# Side-chain edits in a minibinder against mouse zonadhesin

The starting design is a 71-residue, three-helix minibinder that lays its first two helices against the VWFD domain of mouse zonadhesin. Every structure and binding outcome here comes from a computer prediction, not a measurement.

Target sequence: GECRISEDSQIVSFDDHSHPIQDTCTYILVKVCHPNTNMPFFMISAKTDINTNGKNKTFGVYQLYIDIFNFHITLQKDHLVLISLINDSIVTLPTTTHIPGVSVMTEDVYTIVTIKDEIQVKFESNNFLDVKIPASSNGKVCGVCGNFNGEEEDELMTPSGELAEDEQEFMNSWKDKSMDPNCQ

Starting design: LTKEQVIAALRRYADRLFQNGDTPDEVNASLREMAQNLYDEFGGVTPAEKAEVARVRGEIVAELRRIKAAQ

A model of the two together, with the target as the first chain:
Amino acid sequence: GECRISEDSQIVSFDDHSHPIQDTCTYILVKVCHPNTNMPFFMISAKTDINTNGKNKTFGVYQLYIDIFNFHITLQKDHLVLISLINDSIVTLPTTTHIPGVSVMTEDVYTIVTIKDEIQVKFESNNFLDVKIPASSNGKVCGVCGNFNGEEEDELMTPSGELAEDEQEFMNSWKDKSMDPNCQ
Amino acid sequence: LTKEQVIAALRRYADRLFQNGDTPDEVNASLREMAQNLYDEFGGVTPAEKAEVARVRGEIVAELRRIKAAQ
């Protein structure tokens, strides 16, 4: 499955549904929501910002946050990758040597993070975001990117397990309040 | 990997999950898996230390239940 950002400032879910970015908040794109998934627990959040390229006001993903194991990874512009232990800080560019099963590399303008050779994040600040997860993740993840189960009826599912009434309620429900507490 | 590192990770994830809408029971289930992921991937935590981590997880979740009940 693939979750990405479109030219129209839409997050396109694993099930090909589009969700508009309407403010400069941080959103939970995808996290593991069911234990016993045979995959490590992870959370990926996107910090959005106004993209000033061109004639119309648009939004892009300015920074990406990846939590896995006891590490916090931040992807920023110009291939900058910050990796910290939850208790300590380690700044590395680019490196794979300190997180088992996680690689970080650059390719042209993109930063690429691969987790267990199955989950891939490809990122260029404000210009490109693509998150790929394996089919075995079907129904085991949640977030703005959806649950990758192919069902349209649960595309607006909020963290509480209730369906949102509209896209604004859906997107607001997935704001990452711990990473961005002022964005209510 | 030390037990203190596991506990710190559990506290961070508990806060992130709870602040973002998970119930205390959902947080508890996730923290159990996260601890096991860490043990499987890194090692170095003894059975006695794992028992201590589980006790701390219980206290974290109990506090979340008190907060939820007060709402």
């Amino acid at each position: 499955g693939e979750c990405r950002i479109s030219e129209d400032s839409q997050i396109v879910s694993f099930d090909d549904h589009s969700h508009p970015i309407q403010d400069t908040c941080t959103y939970i794109l995808v996290k593991v929501c069911h234990p016993n998934t045979n995959m490590p627990f992870f959370m990926i959040s996107a910090k959005t910002d106004i993209n000033t390229n061109g004639k119309n006001k648009t939004f892009g993903v300015y920074q990406l946050y990846i939590d896995i194991f006891n590490f916090h990874i931040t992807l920023q512009k110009d291939h900058l990758v910050l990796i910290s232990l939850i208790n300590d800080s380690i700044v590395t560019l680019p490196t794979t040597t300190h997180i088992p099963g996680v690689s970080v590399m650059t390719e042209d303008v993109y930063t690429i993070v691969t987790i267990k050779d199955e989950i891939q994040v490809k990122f260029e600040s404000n210009n490109f975001l693509d998150v790929k997860i394996p089919a075995s993740s079907n129904g085991k993840v949640c977030g703005v990117c959806g649950n990758f189960n192919g069902e349209e009826e649960d595309e607006l599912m909020t963290p509480s397990g209730e369906l949102a009434e509209d896209e604004q309620e859906f997107m607001n429900s997935w704001k990452d309040k711990s990473m961005d507490p002022n964005c209510q | 990997l030390t037990k203190e590192q596991v506990i710190a990770a559990l506290r961070r994830y508990a806060d992130r999950l709870f602040q973002n809408g998970d119930t205390p029971d959902e947080v508890n289930a996730s923290l159990r898996e996260m601890a096991q992921n860490l043990y499987d991937e890194f090692g170095g935590v003894t059975p006695a230390e794992k028992a201590e981590v589980a006790r701390v997880r219980g206290e974290i979740v109990a506090e979340l239940r008190r907060i939820k009940a007060a709402q």

On binder helix 1, Arg12, Tyr13 and Arg16 gather around target Asp67, a strand residue, while Asn20 reaches the target loop containing Asp176. Between the helices, binder Asp22 pairs with target Lys31. Helix 2 lies across target loops bearing Pro35, Phe41, Phe69 and Pro100.

Each step is made on the best design so far and compared with it. Only improvements are carried forward.

## Step 1: p.Ala9Phe

Binder Ala9, on helix 1, rests against target Asn70. Predicted binding after p.Ala9Phe is far weaker. The ring touches target Phe69, Asn70 and Ile86, but binder Arg12 loses its bonds to target Asp67 and His72, and binder Tyr13 loses its bond to the target Ile68 backbone. The added bulk probably displaces these neighbours.

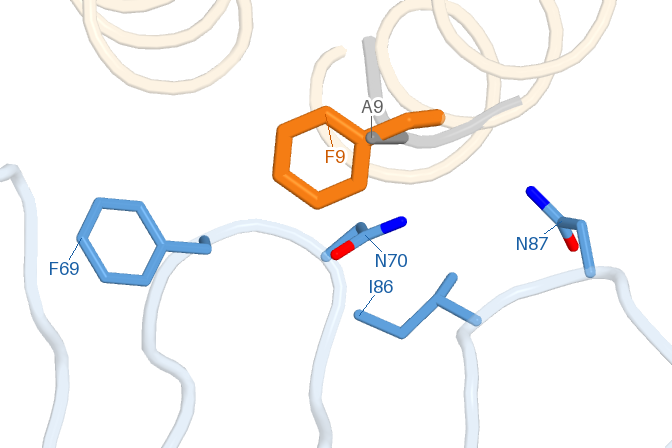
Close-up of p.Ala9Phe, with the old side chain gray, the new one orange, and target Phe69, Asn70, Ile86 and Asn87 blue. In every panel, a dashed line is a polar contact in that particular model; the discussion ignores those that don't recur across predictions.

## Step 2: p.Glu41Ile

Binder Glu41, on helix 2, touches target Phe69 and forms a salt bridge with target Lys116. In short, p.Glu41Ile is predicted to bind worse. Isoleucine meets target Phe69 and Pro100, which apparently does not make up for leaving the lysine unpartnered.

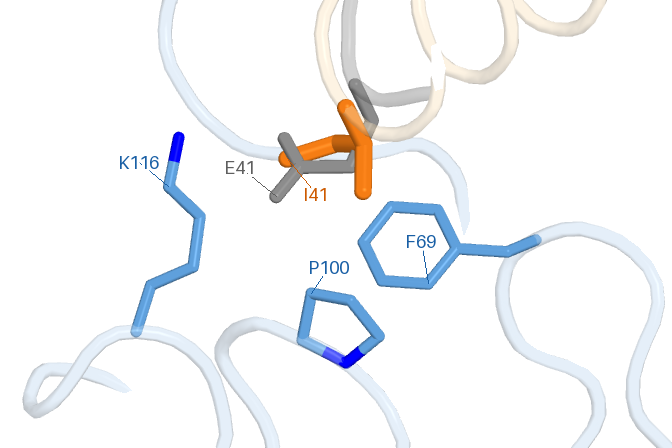
The p.Glu41Ile edit beside target Phe69, Pro100 and Lys116.

## Step 3: p.Arg12Lys

Binder Arg12 forms a salt bridge with target Asp67, hydrogen-bonds to target His72 and touches target Ile86. Introduced into this binder, p.Arg12Lys is a neutral change for modelled binding. Lysine lies against target Ile86 and Asn87 without either polar bond, suggesting that arginine gains little from them.

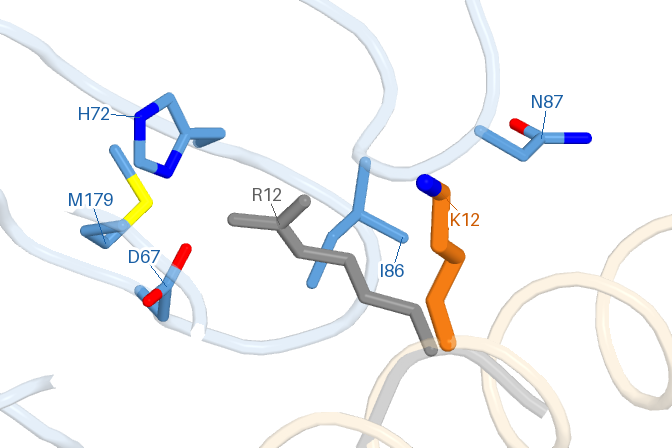
The p.Arg12Lys edit among target Asp67, His72, Ile86 and Asn87.

## Step 4: p.Glu33Val

On helix 2, binder Glu33 lies against target Pro35 and Asn36, hydrogen-bonding to the latter's backbone. If tested, p.Glu33Val is expected to come out ahead of the best design so far, and it is carried forward.

Valine keeps the packing without the hydrogen bond. Binder Gln36 now touches target Thr37, and binder Asn20 bonds to the target Ser178 backbone. A compact nonpolar group may suit the proline better than a charge, which is costly to remove from water.

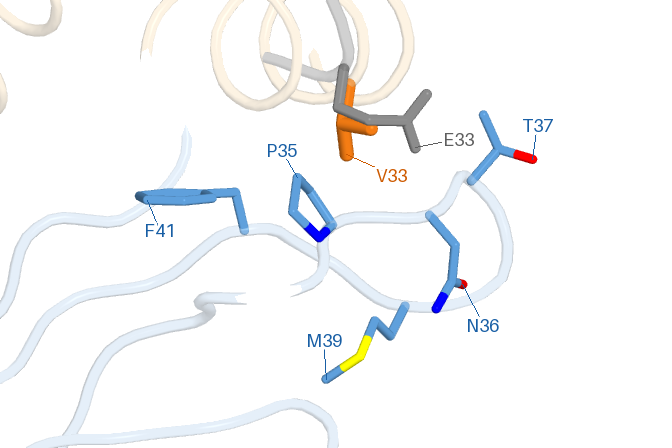
The p.Glu33Val edit near target Pro35, Asn36 and Thr37.

## Step 5: p.Ala8Gln and p.Tyr13Asp

On helix 1, binder Ala8 touches target Asn87. Binder Tyr13 contacts target Phe41, Asp67 and Ile86 and bonds to the backbone of target Ile68 and Phe69. Computed binding after p.Ala8Gln and p.Tyr13Asp is about the same.

Glutamine meets target Ile86, while aspartate gives up the tyrosine's contacts and sits near the like charge of target Asp67. Helix 2 gains contacts with target Thr37 and Gly101, but these do not clearly explain the tolerance.

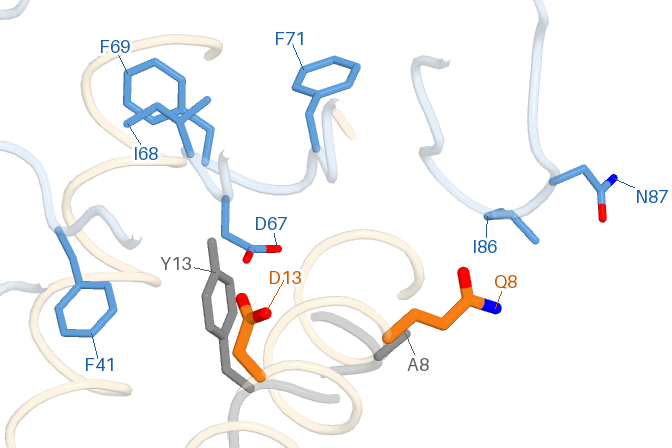
The p.Ala8Gln and p.Tyr13Asp edits with target Phe41, Asp67, Ile86 and Asn87.

## Step 6: p.Met34Phe

Binder Met34, on helix 2, leans on target Phe41. The short version for p.Met34Phe: much worse predicted binding. The new ring contacts target Phe69 instead, perhaps because it is too broad and rigid for the methionine's space.

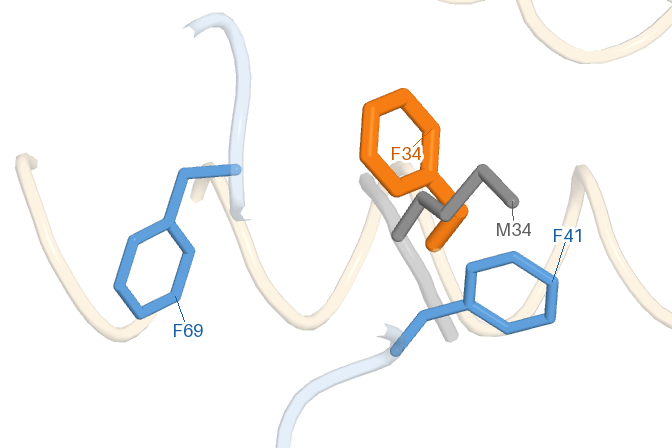
The p.Met34Phe edit with target Phe41 and Phe69.

## Step 7: p.Ala29Thr and p.Met34Phe

Binder Ala29, on helix 2, only grazes target Pro35, while binder Met34 rests on target Phe41. Introduced together, p.Ala29Thr and p.Met34Phe are a large setback for predicted binding. Threonine stays peripheral. The ring touches both target Phe41 and Phe69, and binder Asn37 loses contact with the latter. Given step 6, phenylalanine is the likely cause.

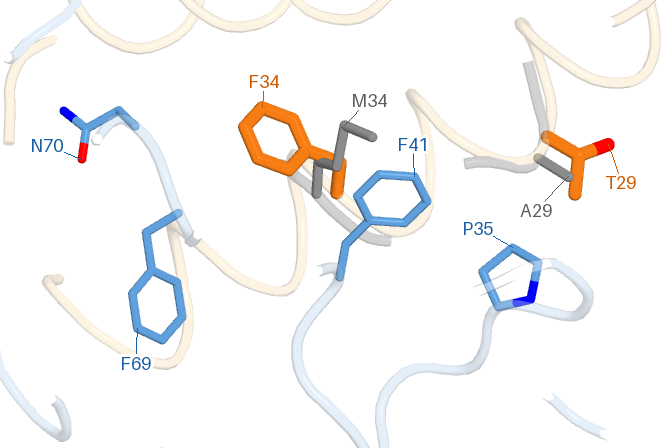
The p.Ala29Thr and p.Met34Phe edits near target Pro35, Phe41 and Phe69.

## Step 8: p.Glu41Phe

This edit replaces binder Glu41, the partner of target Phe69 and Lys116. If tested, p.Glu41Phe is expected to finish roughly level with the best design so far. The ring spans target Phe69, Pro100, Gly101 and Lys116, although binder Phe42 shifts from target Phe69 to Asn70. Packing more widely than isoleucine may offset the lost salt bridge.

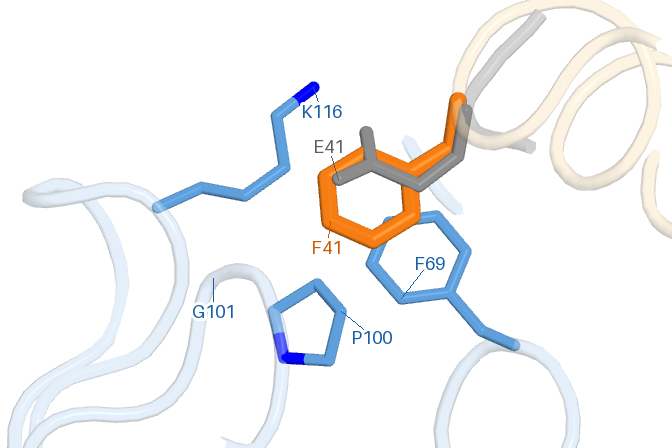
The p.Glu41Phe edit among target Phe69, Pro100, Gly101 and Lys116.

## Step 9: p.Ser30Ile and p.Val61Ile

Binder Ser30, on helix 2, touches target Phe41, whereas binder Val61, on helix 3, makes no lasting target contact. Modelled binding after p.Ser30Ile and p.Val61Ile is weaker. Binder Ile30 adds contact with target Pro35, but binder Leu17 leaves target Phe41 and binder Gln36 leaves target Thr37. Crowding at position 30 is plausible, though the two edits cannot be separated.

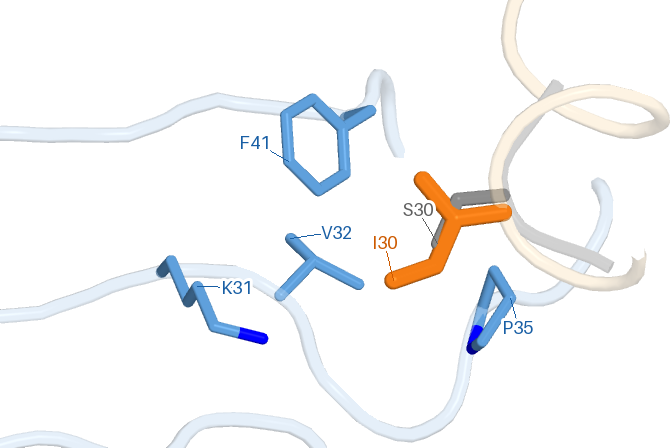
The p.Ser30Ile edit beside target Lys31, Pro35 and Phe41.

## Step 10: p.Asp22Ser

Binder Asp22, in the loop, forms a salt bridge with target Lys31. In brief, the prediction for p.Asp22Ser is worse binding. Serine hardly reaches the lysine, and binder Asn20 loses its bond to the target Ser178 backbone. The charge pair probably helps anchor this loop.

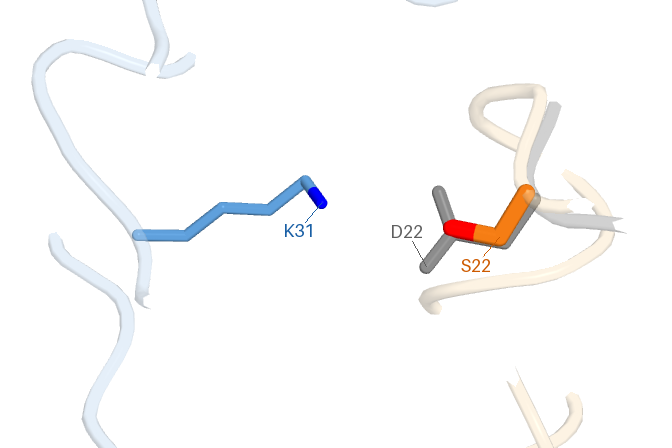
The p.Asp22Ser edit with target Lys31.

## Step 11: p.Gln19Leu

Binder Gln19, on helix 1, sits against target Ser178. Introduced here, p.Gln19Leu is neutral for computed binding. Leucine keeps that contact, although binder Asn20 loses its bond to the same serine's backbone. Glutamine's polar tip seems dispensable.

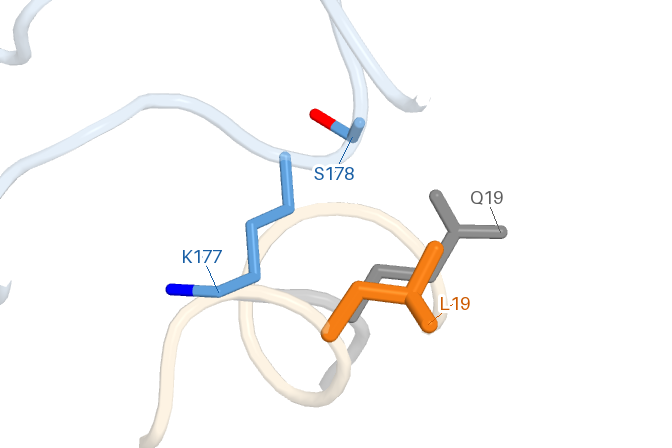
The p.Gln19Leu edit beside target Lys177 and Ser178.

## Step 12: p.Asp22Tyr

An aromatic ring replaces binder Asp22, the charge partner of target Lys31. If tested, p.Asp22Tyr is expected to fall far behind the best design so far. The binder cannot be placed reliably, so its contacts are unknown. Added bulk may compound the loss of charge.

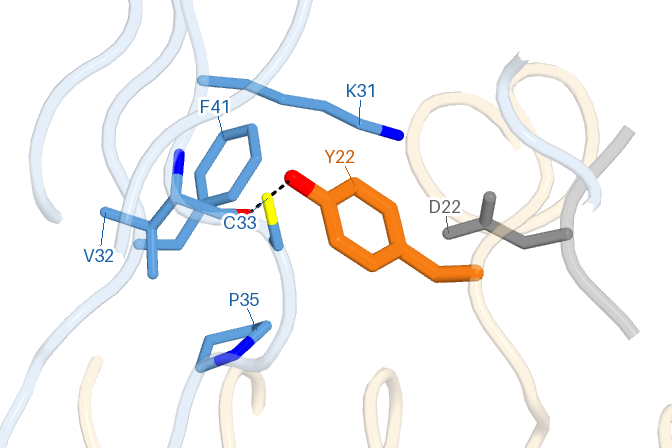
The p.Asp22Tyr edit with target Lys31, Val32, Cys33, Pro35 and Phe41.

## Step 13: p.Leu38Gln

Binder Leu38, on helix 2, contacts target Phe69 and Asn70. Predicted binding after p.Leu38Gln is essentially the same. Glutamine keeps both contacts, and binder Glu41 gains a bond to the target Gly101 backbone. Reach may matter more here than hydrophobicity.

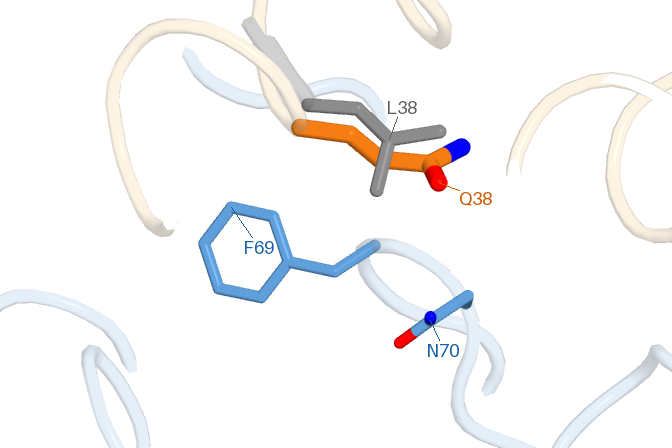
The p.Leu38Gln edit beside target Phe69 and Asn70.

## Step 14: p.Met34Ile

Isoleucine replaces binder Met34, which lies against target Phe41. The short version for p.Met34Ile: better predicted binding, so the edit is kept. The contact persists, and binder Glu41 gains a bond to the target Gly101 backbone. That bond also appears in neutral step 13, so the likelier explanation is a snug hydrophobic fit, with less flexibility than methionine and less bulk than phenylalanine.

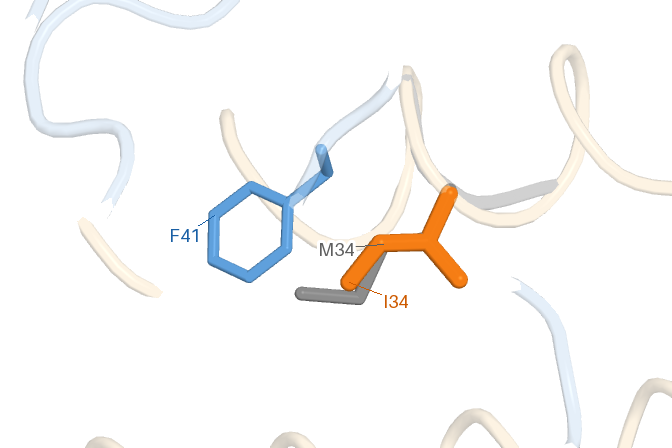
The p.Met34Ile edit with target Phe41.

## Step 15: p.Leu1Gln and p.Arg12Tyr

Binder Leu1, at the chain's start, just brushes target Asn70. Binder Arg12 by now touches only target Ile86. Introduced together, p.Leu1Gln and p.Arg12Tyr are an improvement for modelled binding, and both are carried forward.

Glutamine hydrogen-bonds to target Asn70. Tyrosine bonds to target Asp67 and His72 while lying against target Asp67, Ile86 and Ile90. Binder Leu17 also gains contact with target Met43. A ring tipped with a hydroxyl plausibly suits this partly polar, partly greasy patch, but neither edit can be credited alone.

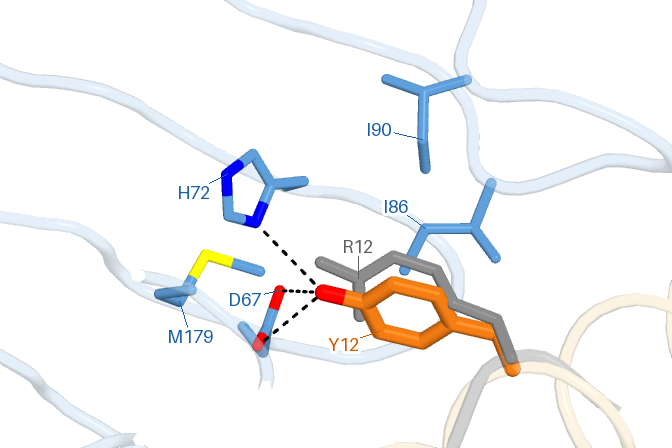
The p.Arg12Tyr edit among target Asp67, His72, Ile86 and Ile90.

## Step 16: p.Gln19Glu and p.Ala29Glu

Binder Gln19 touches target Ser178, and binder Ala29 skims target Pro35. If tested together, p.Gln19Glu and p.Ala29Glu are expected to come out about level with the best design so far. Binder Glu19 adds contact with target Lys177 without forming a salt bridge, and binder Glu29 settles against the proline. Both probably remain too exposed to contribute much.

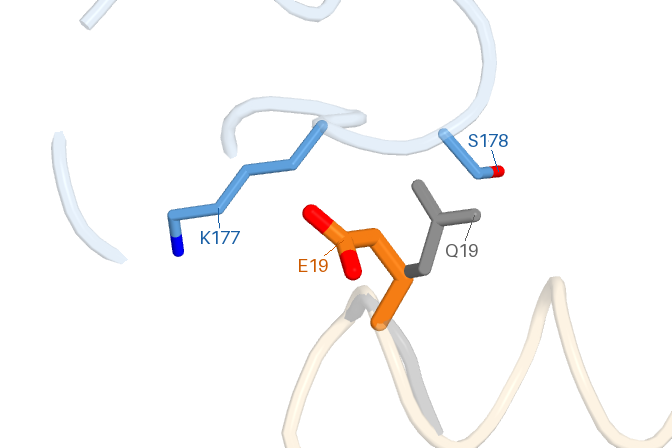
The p.Gln19Glu edit near target Lys177 and Ser178.

## Step 17: p.Asn20Phe

Binder Asn20, late in helix 1, touches target Ile28 and hydrogen-bonds to target Asp176, Ser178 and the Lys177 backbone. Computed binding after p.Asn20Phe is weaker. The ring contacts target Ile28, Met43 and Asp176 but cannot supply those hydrogen bonds, which likely explains the loss.

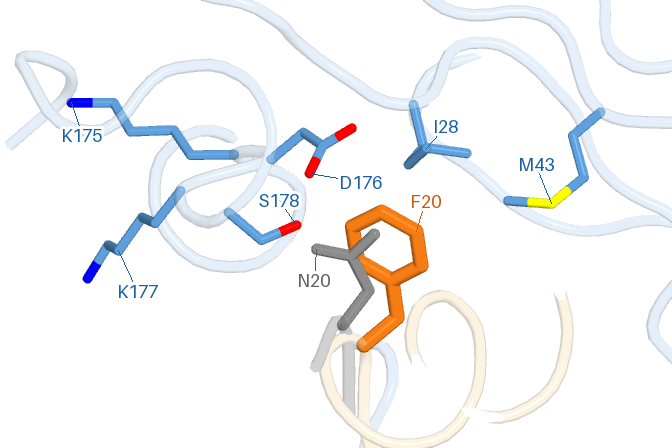
The p.Asn20Phe edit among target Ile28, Met43, Asp176, Lys177 and Ser178.

## Step 18: p.Ala8Ile

Binder Ala8 rests against target Asn87. In short, p.Ala8Ile is predicted to leave binding about unchanged. Isoleucine finds no new partner, while a few contacts lapse elsewhere, including binder Tyr12 with target Ile90. Extra size seems to buy nothing here.

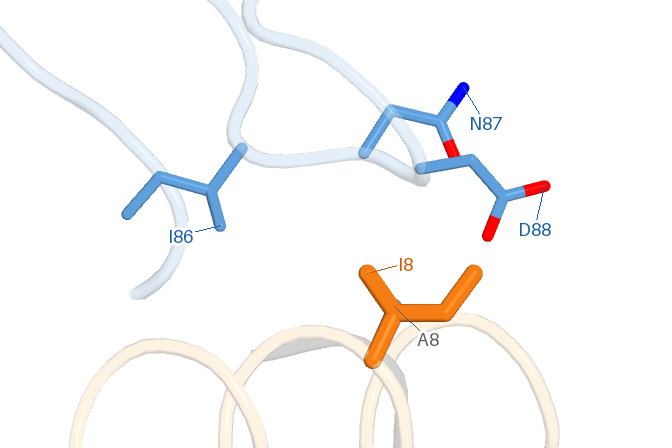
The p.Ala8Ile edit beside target Ile86, Asn87 and Asp88.

## What this target wants from a binder

The best design overall is the one from step 15, carrying p.Leu1Gln, p.Arg12Tyr, p.Glu33Val and p.Met34Ile. It is predicted to bind far better than the start, with a confidently modelled interface.

Best design: QTKEQVIAALRYYADRLFQNGDTPDEVNASLRVIAQNLYDEFGGVTPAEKAEVARVRGEIVAELRRIKAAQ

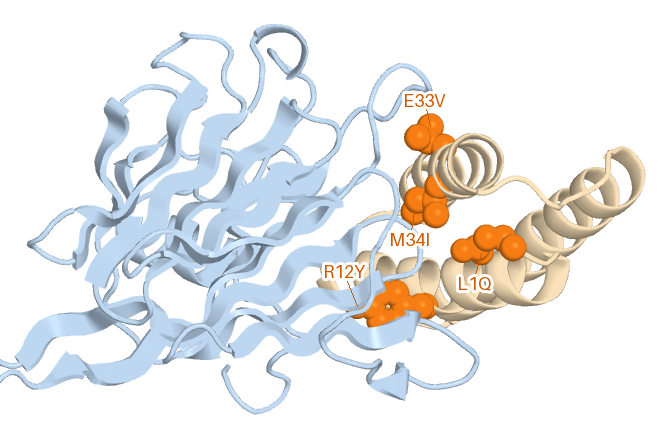
The whole complex, with the target pale blue, the binder pale orange and side chains that differ from the start as orange spheres.

On binder helix 2, the predictions favour compact, branched hydrophobic side chains: valine at 33 against target Pro35, and isoleucine at 34 against target Phe41. Binder position 41 does better when it reaches target Lys116, with either glutamate or a broad ring, than with isoleucine.

Around helix 1 they favour polar anchors: binder Asp22 for target Lys31, and binder Asn20 for the target Asp176 loop. Binder Gln1 and Tyr12 are favoured as a pair. Binder Arg16 bridges target Asp67 and Asp176, though no edit probes its importance.

Binder positions 8, 19 and 38 tolerate the replacements tried, as do 13 and 29 within neutral pairs of edits. The predictions argue against removing the charge at binder position 22 and against large rings at 9, 20, 22 and 34. Touching more of the target seems to help little when it costs hydrogen bonds or unsettles neighbours.